# Mutating a minibinder against the PTS system fructose IIA component

The target was the PTS system fructose IIA component from Eubacteriales.

Target sequence: MVGIIITGHCNFATGIASAVKLVAGQQKNLEAVDFLDTYSTEELKTKLTEALDKLEECKNIIFFTDIVGGSPFKISAELAATSSKNIKIISGTNLGMLIENVMMRDMDINFDELVETAISTGKQQVLKFEMCRETEADQQGI

Starting binder sequence: SEEERAERRRERFNFVLRKMKQRIRENLRALRAAKRNGASKKEIKRLVRKITIKIEAAYFYAVLSVREYPELRDDFLRAKRELRGLARELERLR

In silico complex, binder last:
């Protein structure tokens, strides 16, 4: 079973988790940990450790973080280095990669492939609107 | 091989779409139950909005997938027909 931890500055984690729930429904083995502006990095590390403990049944964990090099990202990397779990860390999290990932983690899929797919989907979701790329698919909304 | 990669992409697409449709159907059942139980007009509107958002998210996922991987065209057309069917169910319950 693959566990998911979302973490980021302020209400990033709980905010984006609420959107995941709206689109994909309630998710088991998904924890959201905010780095509130009143937290020290030690408090964040404690909260992330508690989230990992809640995922005790999961051997493989994906951390979804907001920005590369921020405290959520760095502390997640520290925990990955010392944990008995197989932990991978993604930065630059967007809703599209999370929605696909929460669905796909139930598929019979290699863990490394699941992680790489989340990254690929995240990049594909970042688009500039362009009026000149109309297709039958684009024009035939629901 | 490229053939294997294409088949994995098709499998992922269909699996994700199946899960999204499952969530839509669950919410349609909840909406039907809420109507039978006399839920307020405000609650009915809220449920309808949630289902609409899920249908739109599934359609958008399908559109982006086929734009990235044109070999998914037949799978996309099938998903579109199914999502339109779910949208019609929602409209009958509005």
């Amino acid at each position: 079973m693959v566990g998911i931890i979302i973490t980021g500055h302020c209400n990033f984690a709980t905010g984006i988790a609420s959107a995941v729930k709206l689109v994909a429904g309630q998710q088991k083995n998904l924890e959201a940990v905010d780095f509130l502006d009143t937290y020290s990095t030690e408090e964040l590390k404690t909260k992330l450790t508690e989230a990992l403990d809640k995922l005790e049944e999961c051997k493989n964990i994906i951390f979804f973080t907001d920005i590369v090099g921020g405290s959520p990202f760095k502390i997640s990397a520290e925990l990955a280095a010392t944990s008995s779990k197989n932990i991978k860390i993604i930065s630059g999290t967007n809703l599209g990669m999370l929605i696909e990932n929460v669905m796909m983690r139930d598929m019979d899929i290699n863990f490394d492939e699941l992680v790489e797919t989340a990254i690929s989907t995240g990049k594909q979701q970042v688009l500039k609107f362009e009026m000149c790329r109309e297709t039958e698919a684009d024009q035939q909304g629901i | 091989s490229e053939e294997e990669r294409a088949e994995r992409r098709r499998e992922r697409f269909n699996f994700v779409l199946r899960k999204m449709k499952q969530r839509i159907r669950e919410n349609l059942r909840a909406l039907r139950a809420a109507k039978r139980n006399g839920a307020s007009k405000k609650e009915i509107k809220r449920l309808v909005r949630k289902i609409t958002i899920k249908i739109e998210a599934a359609y958008f996922y399908a559109v982006l997938s086929v734009r990235e991987y044109p070999e998914l065209r037949d799978d996309f057309l099938r998903a579109k027909r199914e999502l339109r069917g779910l949208a019609r169910e929602l409209e009958r319950l509005r």

All structures and binding effects here were model predictions, and experiments might show something different.

## Arginine 84 to lysine

Arg84, in the binder's third helix, grazed the target's last residues, Gln140, Gly141 and Ile142. The lysine variant was predicted to associate about as readily as the template, meaning the best design so far, which only an improvement replaced. Lys84 hydrogen-bonded to Gln140 while binder Tyr59 lost its bond to the Gly141 backbone, perhaps an even trade.

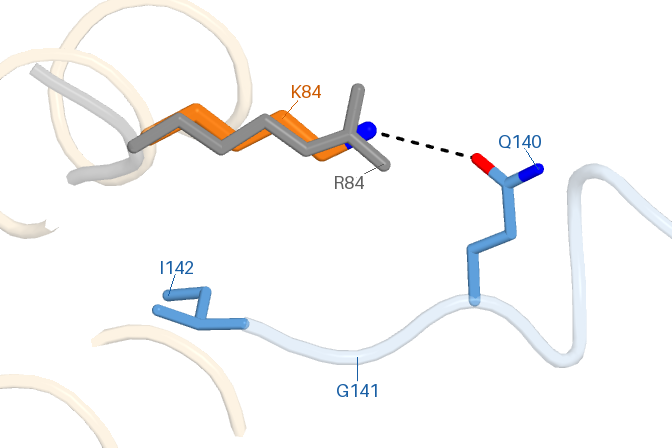
Arginine 84 (gray) to lysine (orange), with target Gln140, Gly141 and Ile142 in blue. The close-ups each come from a single predicted structure, whose polar contacts are dashed; the text goes by what most predictions agree on, which may be fewer bonds.

## Lysine 80 to methionine

A turn earlier, binder Lys80 lay against target Gln140 and hydrogen-bonded to it. Methionine was a predicted loss for binding. The variant could not be placed reliably on the target, so I could only suspect that the missing amino group mattered.

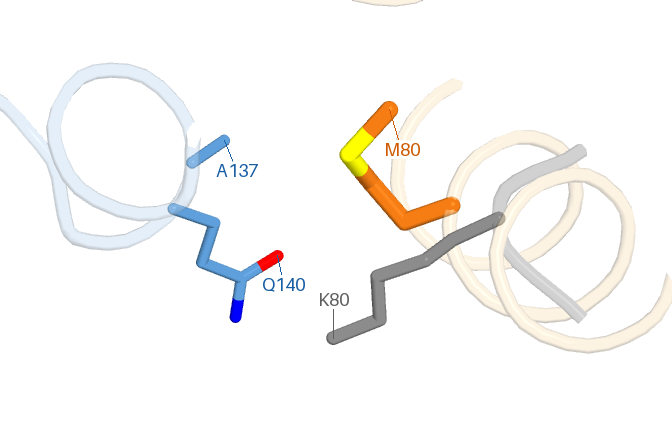
Lysine 80 to methionine, with target Ala137 and Gln140.

## Arginine 84 to asparagine

Consider asparagine in place of binder Arg84, with its glancing contacts to target Gln140, Gly141 and Ile142. This mutation worsened modelled binding. No trustworthy pose emerged, and the arginine's faint contacts did not explain the loss.

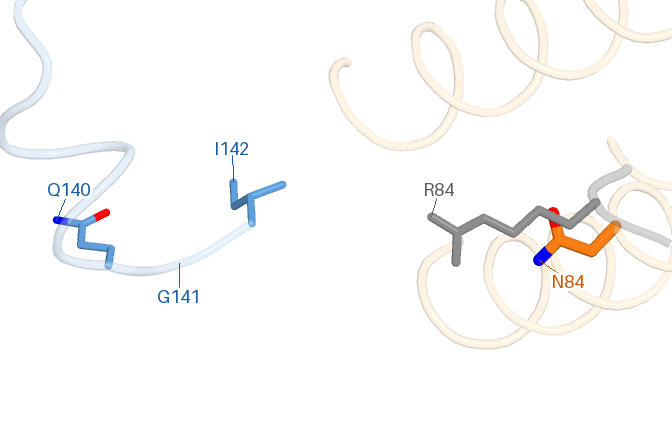
Arginine 84 to asparagine, with target Gln140, Gly141 and Ile142.

## Arginine 23 to valine

In the binder's first helix, Arg23 rested on target Ala24 and hydrogen-bonded to its backbone. With valine, the computed hold on the target was far tighter, and this variant became the template. Val23 still sat against Ala24, without the hydrogen bond, and binder Met20 now met target Met103. A compact nonpolar side chain probably suited this hydrophobic patch and let the helix settle more snugly.

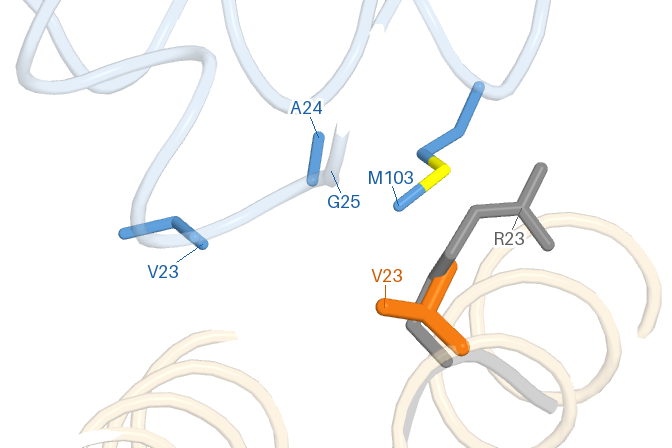
Arginine 23 to valine, with target Val23, Ala24, Gly25 and Met103.

## Arginine 84 to valine

In the new template, Arg84 still only brushed target Gln140, Gly141 and Ile142. Valine there did not appreciably change predicted binding, and arginine stayed. Val84 made no lasting contact with the target, which suggested that the arginine's contacts were dispensable.

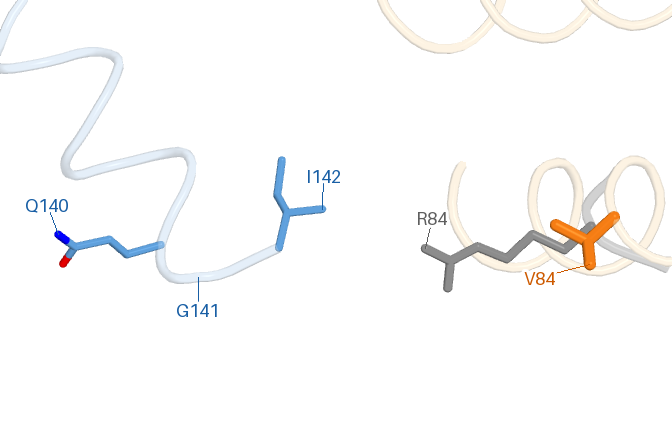
Arginine 84 to valine, with target Gln140, Gly141 and Ile142.

## Leucine 77 to isoleucine

Leu77, in the binder's third helix, had no stable partner on the target. Versus the template, the isoleucine variant was expected to be about an equally good binder. Ile77 found no partner either, so this exchange of isomers apparently left the interface undisturbed.

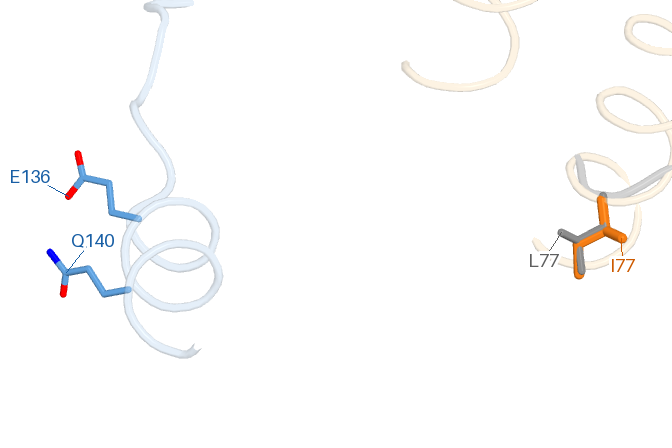
Leucine 77 to isoleucine, with target Glu136 and Gln140.

## Glutamate 11 to histidine

Glu11, in the binder's first helix, leaned on Met107 in a target loop. The histidine variant was modelled as associating about as readily as the template. His11 kept that contact, which seemed not to need a negative charge. Binder Arg12 also lost its salt bridge to target Glu113, at no evident net cost.

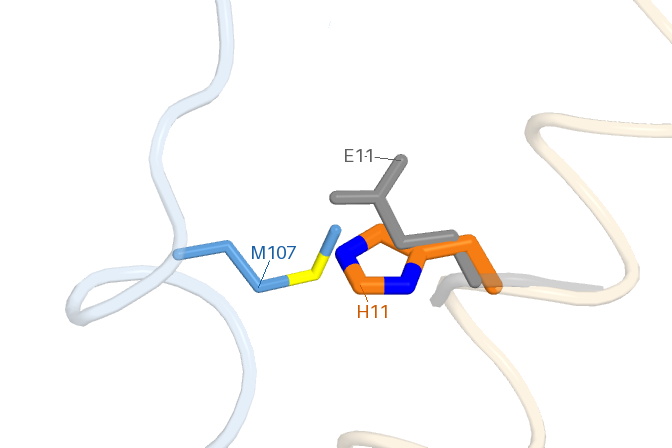
Glutamate 11 to histidine, with target Met107.

## Tyrosine 69 to methionine

Tyr69, in the loop after the binder's second helix, only skimmed target Ser120 and Gln124 in this template. Methionine was essentially binding-neutral in the prediction. Met69 had no persistent target contact, so the tyrosine had probably been contributing little.

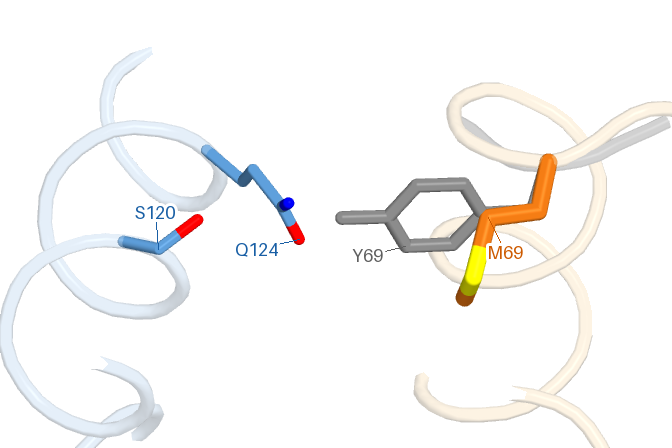
Tyrosine 69 to methionine, with target Ser120 and Gln124.

## Arginine 12 to isoleucine

Take Arg12 in the binder's first helix, which lay across target Met104 and Met107 and formed a salt bridge with Glu113. Isoleucine improved computed binding and was carried forward with Val23.

Ile12 kept both methionine contacts and gave up the salt bridge, while binder Arg8 gained packing against target Glu113, and binder Lys19 against target Asp106. I inferred that a compact hydrophobic partner for the methionines was worth more here than the charge pair.

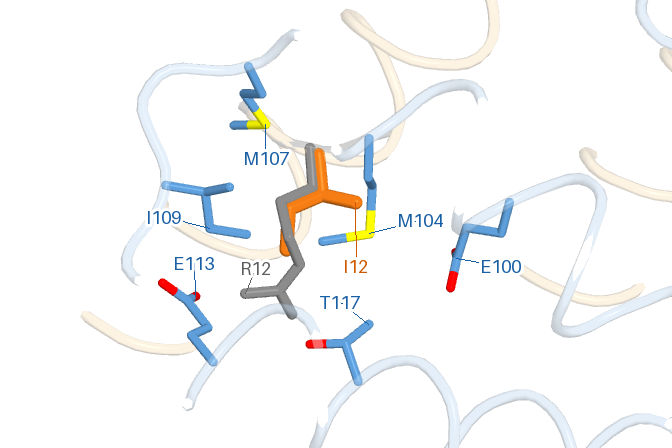
Arginine 12 to isoleucine, with target residues including Met104, Met107 and Glu113.

## Leucine 64 to glutamine

Leu64, in the binder's second helix, made marginal contact with target Gln125 and Leu127. With glutamine, the predicted hold was neither noticeably tighter nor looser. Gln64 grazed only Gln125, and such light contact probably left little to distinguish a polar side chain from a nonpolar one.

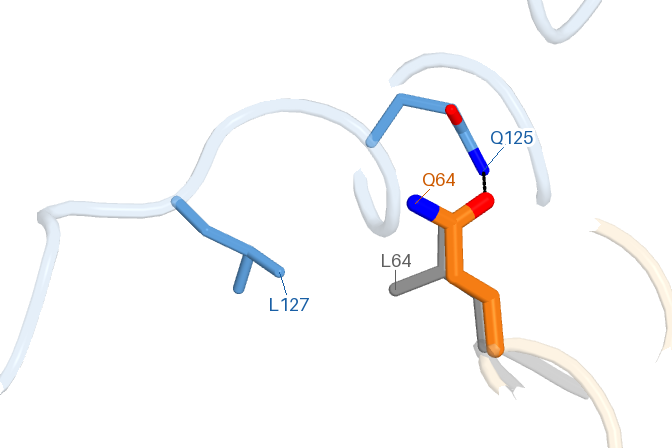
Leucine 64 to glutamine, with target Gln125 and Leu127.

## Isoleucine 12 to phenylalanine

Let's return to binder Ile12, which sat against target Met104 and Met107. Phenylalanine hurt predicted binding badly, and isoleucine stayed. Yet Phe12 touched both methionines and also reached target Ile109 and Glu113, while binder Phe15 picked up Met104. The added contacts did not account for the loss, though the bulky, rigid ring may have fitted only with strain.

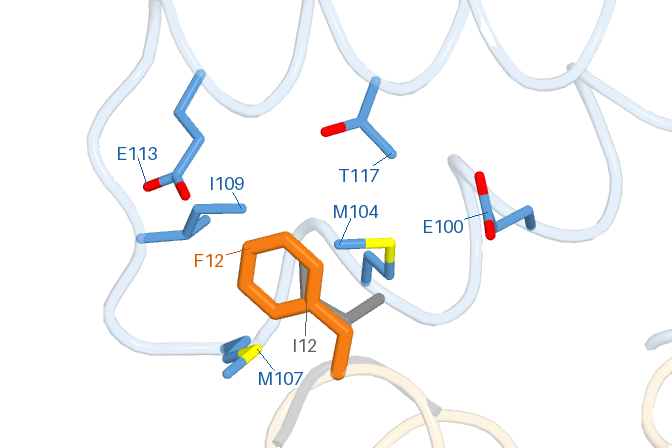
Isoleucine 12 to phenylalanine, with target residues including Met104, Met107, Ile109 and Glu113.

## Lysine 54 to aspartate

Lys54, in the binder's second helix, hydrogen-bonded to the backbone of target Leu22 and packed against that residue and the target's Val23. Versus the template, the aspartate variant was predicted to be a far weaker binder. Its position on the target was too uncertain to read contacts from. A short carboxylate could presumably replace neither lysine's hydrogen-bond donor nor its long aliphatic stem.

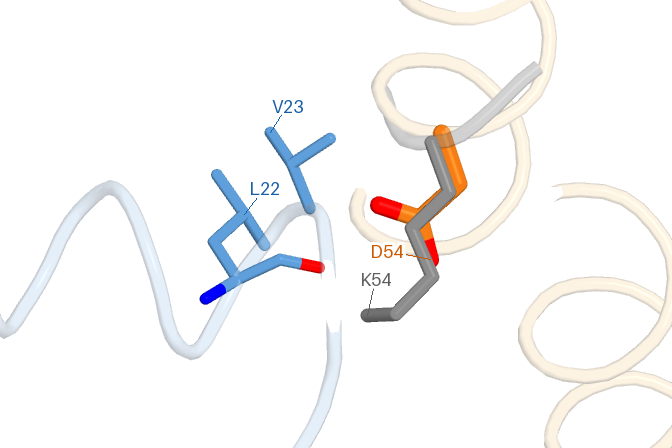
Lysine 54 to aspartate, with target Leu22 and Val23.

## Arginine 9 to asparagine

Arg9, in the binder's first helix, only just reached target Thr117. The asparagine variant was computed to associate less readily than the template. Asn9 had no stable target contact, but losing so faint a touch hardly explained the result. Asparagine's poor helix propensity or the loss of positive charge may have contributed.

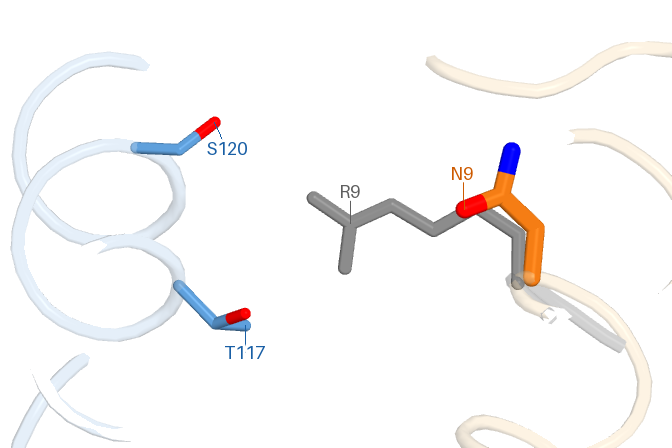
Arginine 9 to asparagine, with target Thr117 and Ser120.

## Serine 65 to lysine

Ser65, in the binder's second helix, made no sustained contact with the target. Lysine was a predicted gain for binding and joined Val23 and Ile12 in the template.

Lys65 formed a salt bridge with target Glu100 and hydrogen bonds with Thr121 and Gln124. Binder Leu64 also settled against target Gln124 and Gln125, and binder Phe15 against target Met104. The likely reason was that lysine's length delivered a positive charge to a polar cluster beyond serine's reach.

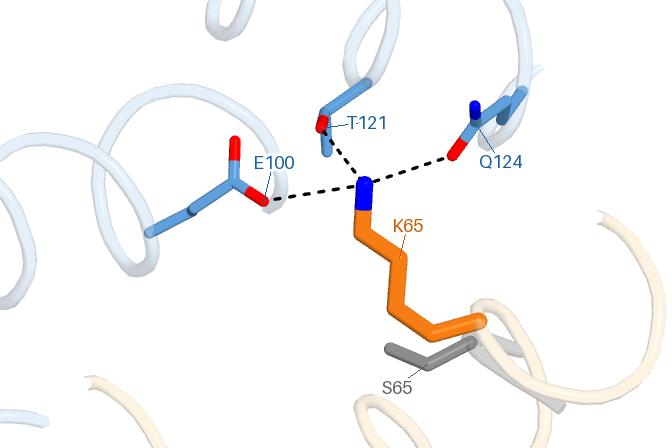
Serine 65 to lysine, with target Glu100, Thr121 and Gln124.

## Glutamate 68 to lysine

Consider a charge reversal at Glu68, which ended the binder's second helix and rested on target Gln124. Lysine left modelled binding about where it was. Lys68 rested on the same glutamine, suggesting that this neutral partner cared little about the sign of the charge.

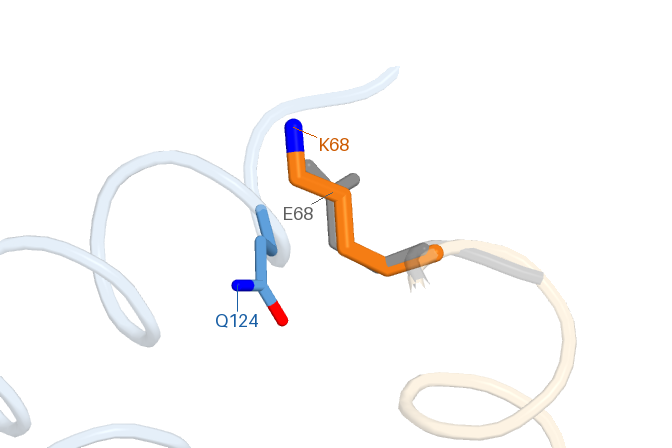
Glutamate 68 to lysine, with target Gln124.

## Methionine 20 to aspartate

Met20, in the binder's first helix, packed against target Met103. With aspartate, the predicted hold was looser. Asp20 scarcely reached Met103, and packing was lost between binder Lys19 and target Asp106, binder Ala57 and target Val23, and binder Leu83 and target Ile142, although binder Ile12 gained target Ile109. A short, charged side chain on a hydrophobic surface probably unsettled the wider interface.

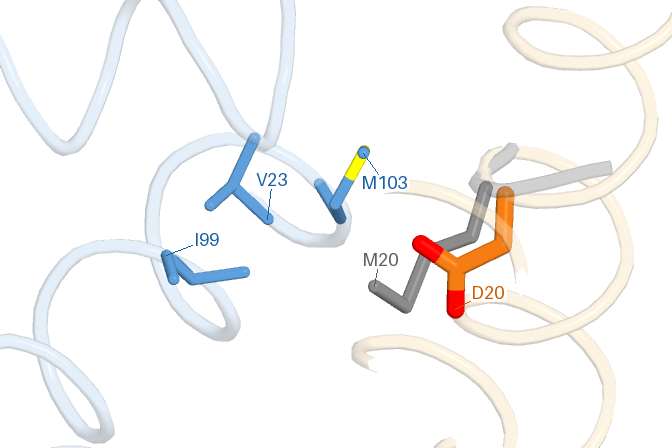
Methionine 20 to aspartate, with target Val23, Ile99 and Met103.

## Isoleucine 55 to valine

Let's turn to Ile55, in the binder's second helix, which lay against target Ile142. Shortening it to valine made little difference to predicted binding. Val55 merely brushed Ile142, and binder Tyr59 lost its hydrogen bond to the backbone of target Ala137, so this part of the interface seemed to tolerate some slack.

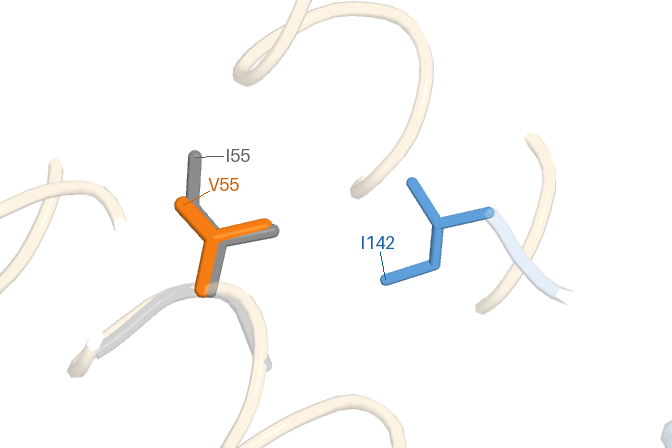
Isoleucine 55 to valine, with target Ile142.

## Arginine 84 to lysine, revisited

In the template carrying Ile12, Val23 and Lys65, Arg84 still skimmed target Gln140, Gly141 and Ile142. Against it, the lysine variant was again expected to bind about equally well. This time Lys84 only grazed Gln140, consistent with a peripheral position.

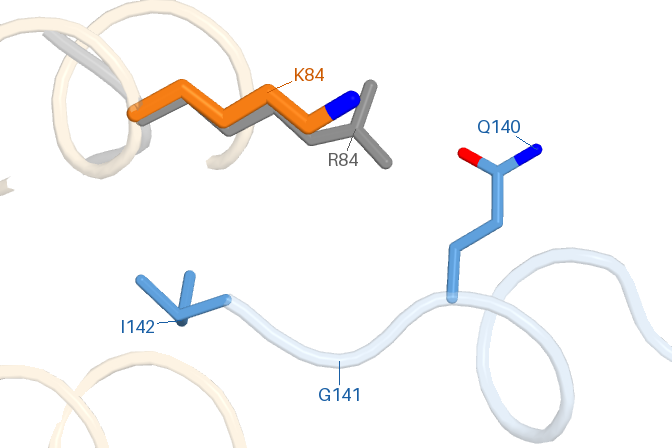
Arginine 84 to lysine, with target Gln140, Gly141 and Ile142.

## The final design and what the predictions favored

The best design combined arginine 23 to valine, arginine 12 to isoleucine and serine 65 to lysine, and was predicted to bind far better than the starting design.

Final binder sequence: SEEERAERRREIFNFVLRKMKQVIRENLRALRAAKRNGASKKEIKRLVRKITIKIEAAYFYAVLKVREYPELRDDFLRAKRELRGLARELERLR

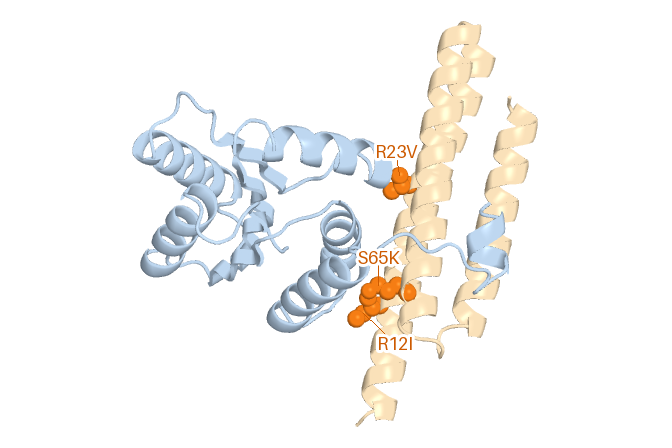
The whole final complex, with the target in pale blue, the binder in pale orange and the mutated side chains as orange spheres.

The predictions favored a nonpolar face on the binder's first helix. Ile12, Phe15, Val16 and Met20 covered target Met103, Met104 and Met107, and binder Val23 met target Ala24. Salt bridges flanked this face, from binder Arg8 to target Glu113 and from binder Lys19 to target Asp106.

On the second helix, the models favored long, positive side chains at two sites: Lys54 against target Leu22 and Val23, and Lys65 among target Glu100, Thr121 and Gln124. Binder Tyr61 also hydrogen-bonded to Glu100, while binder Tyr59, Phe76 and Leu83 lined the target's C-terminal stretch, though these positions were never varied.

The predictions argued against aspartate at binder positions 20 and 54, phenylalanine at 12, methionine at 80, and asparagine at 9 or 84, even though those arginines hardly met the target. Other peripheral mutations mostly changed little. What the models favored for this target was modestly sized hydrophobic side chains on its nonpolar patches and a positive charge long enough to reach Glu100.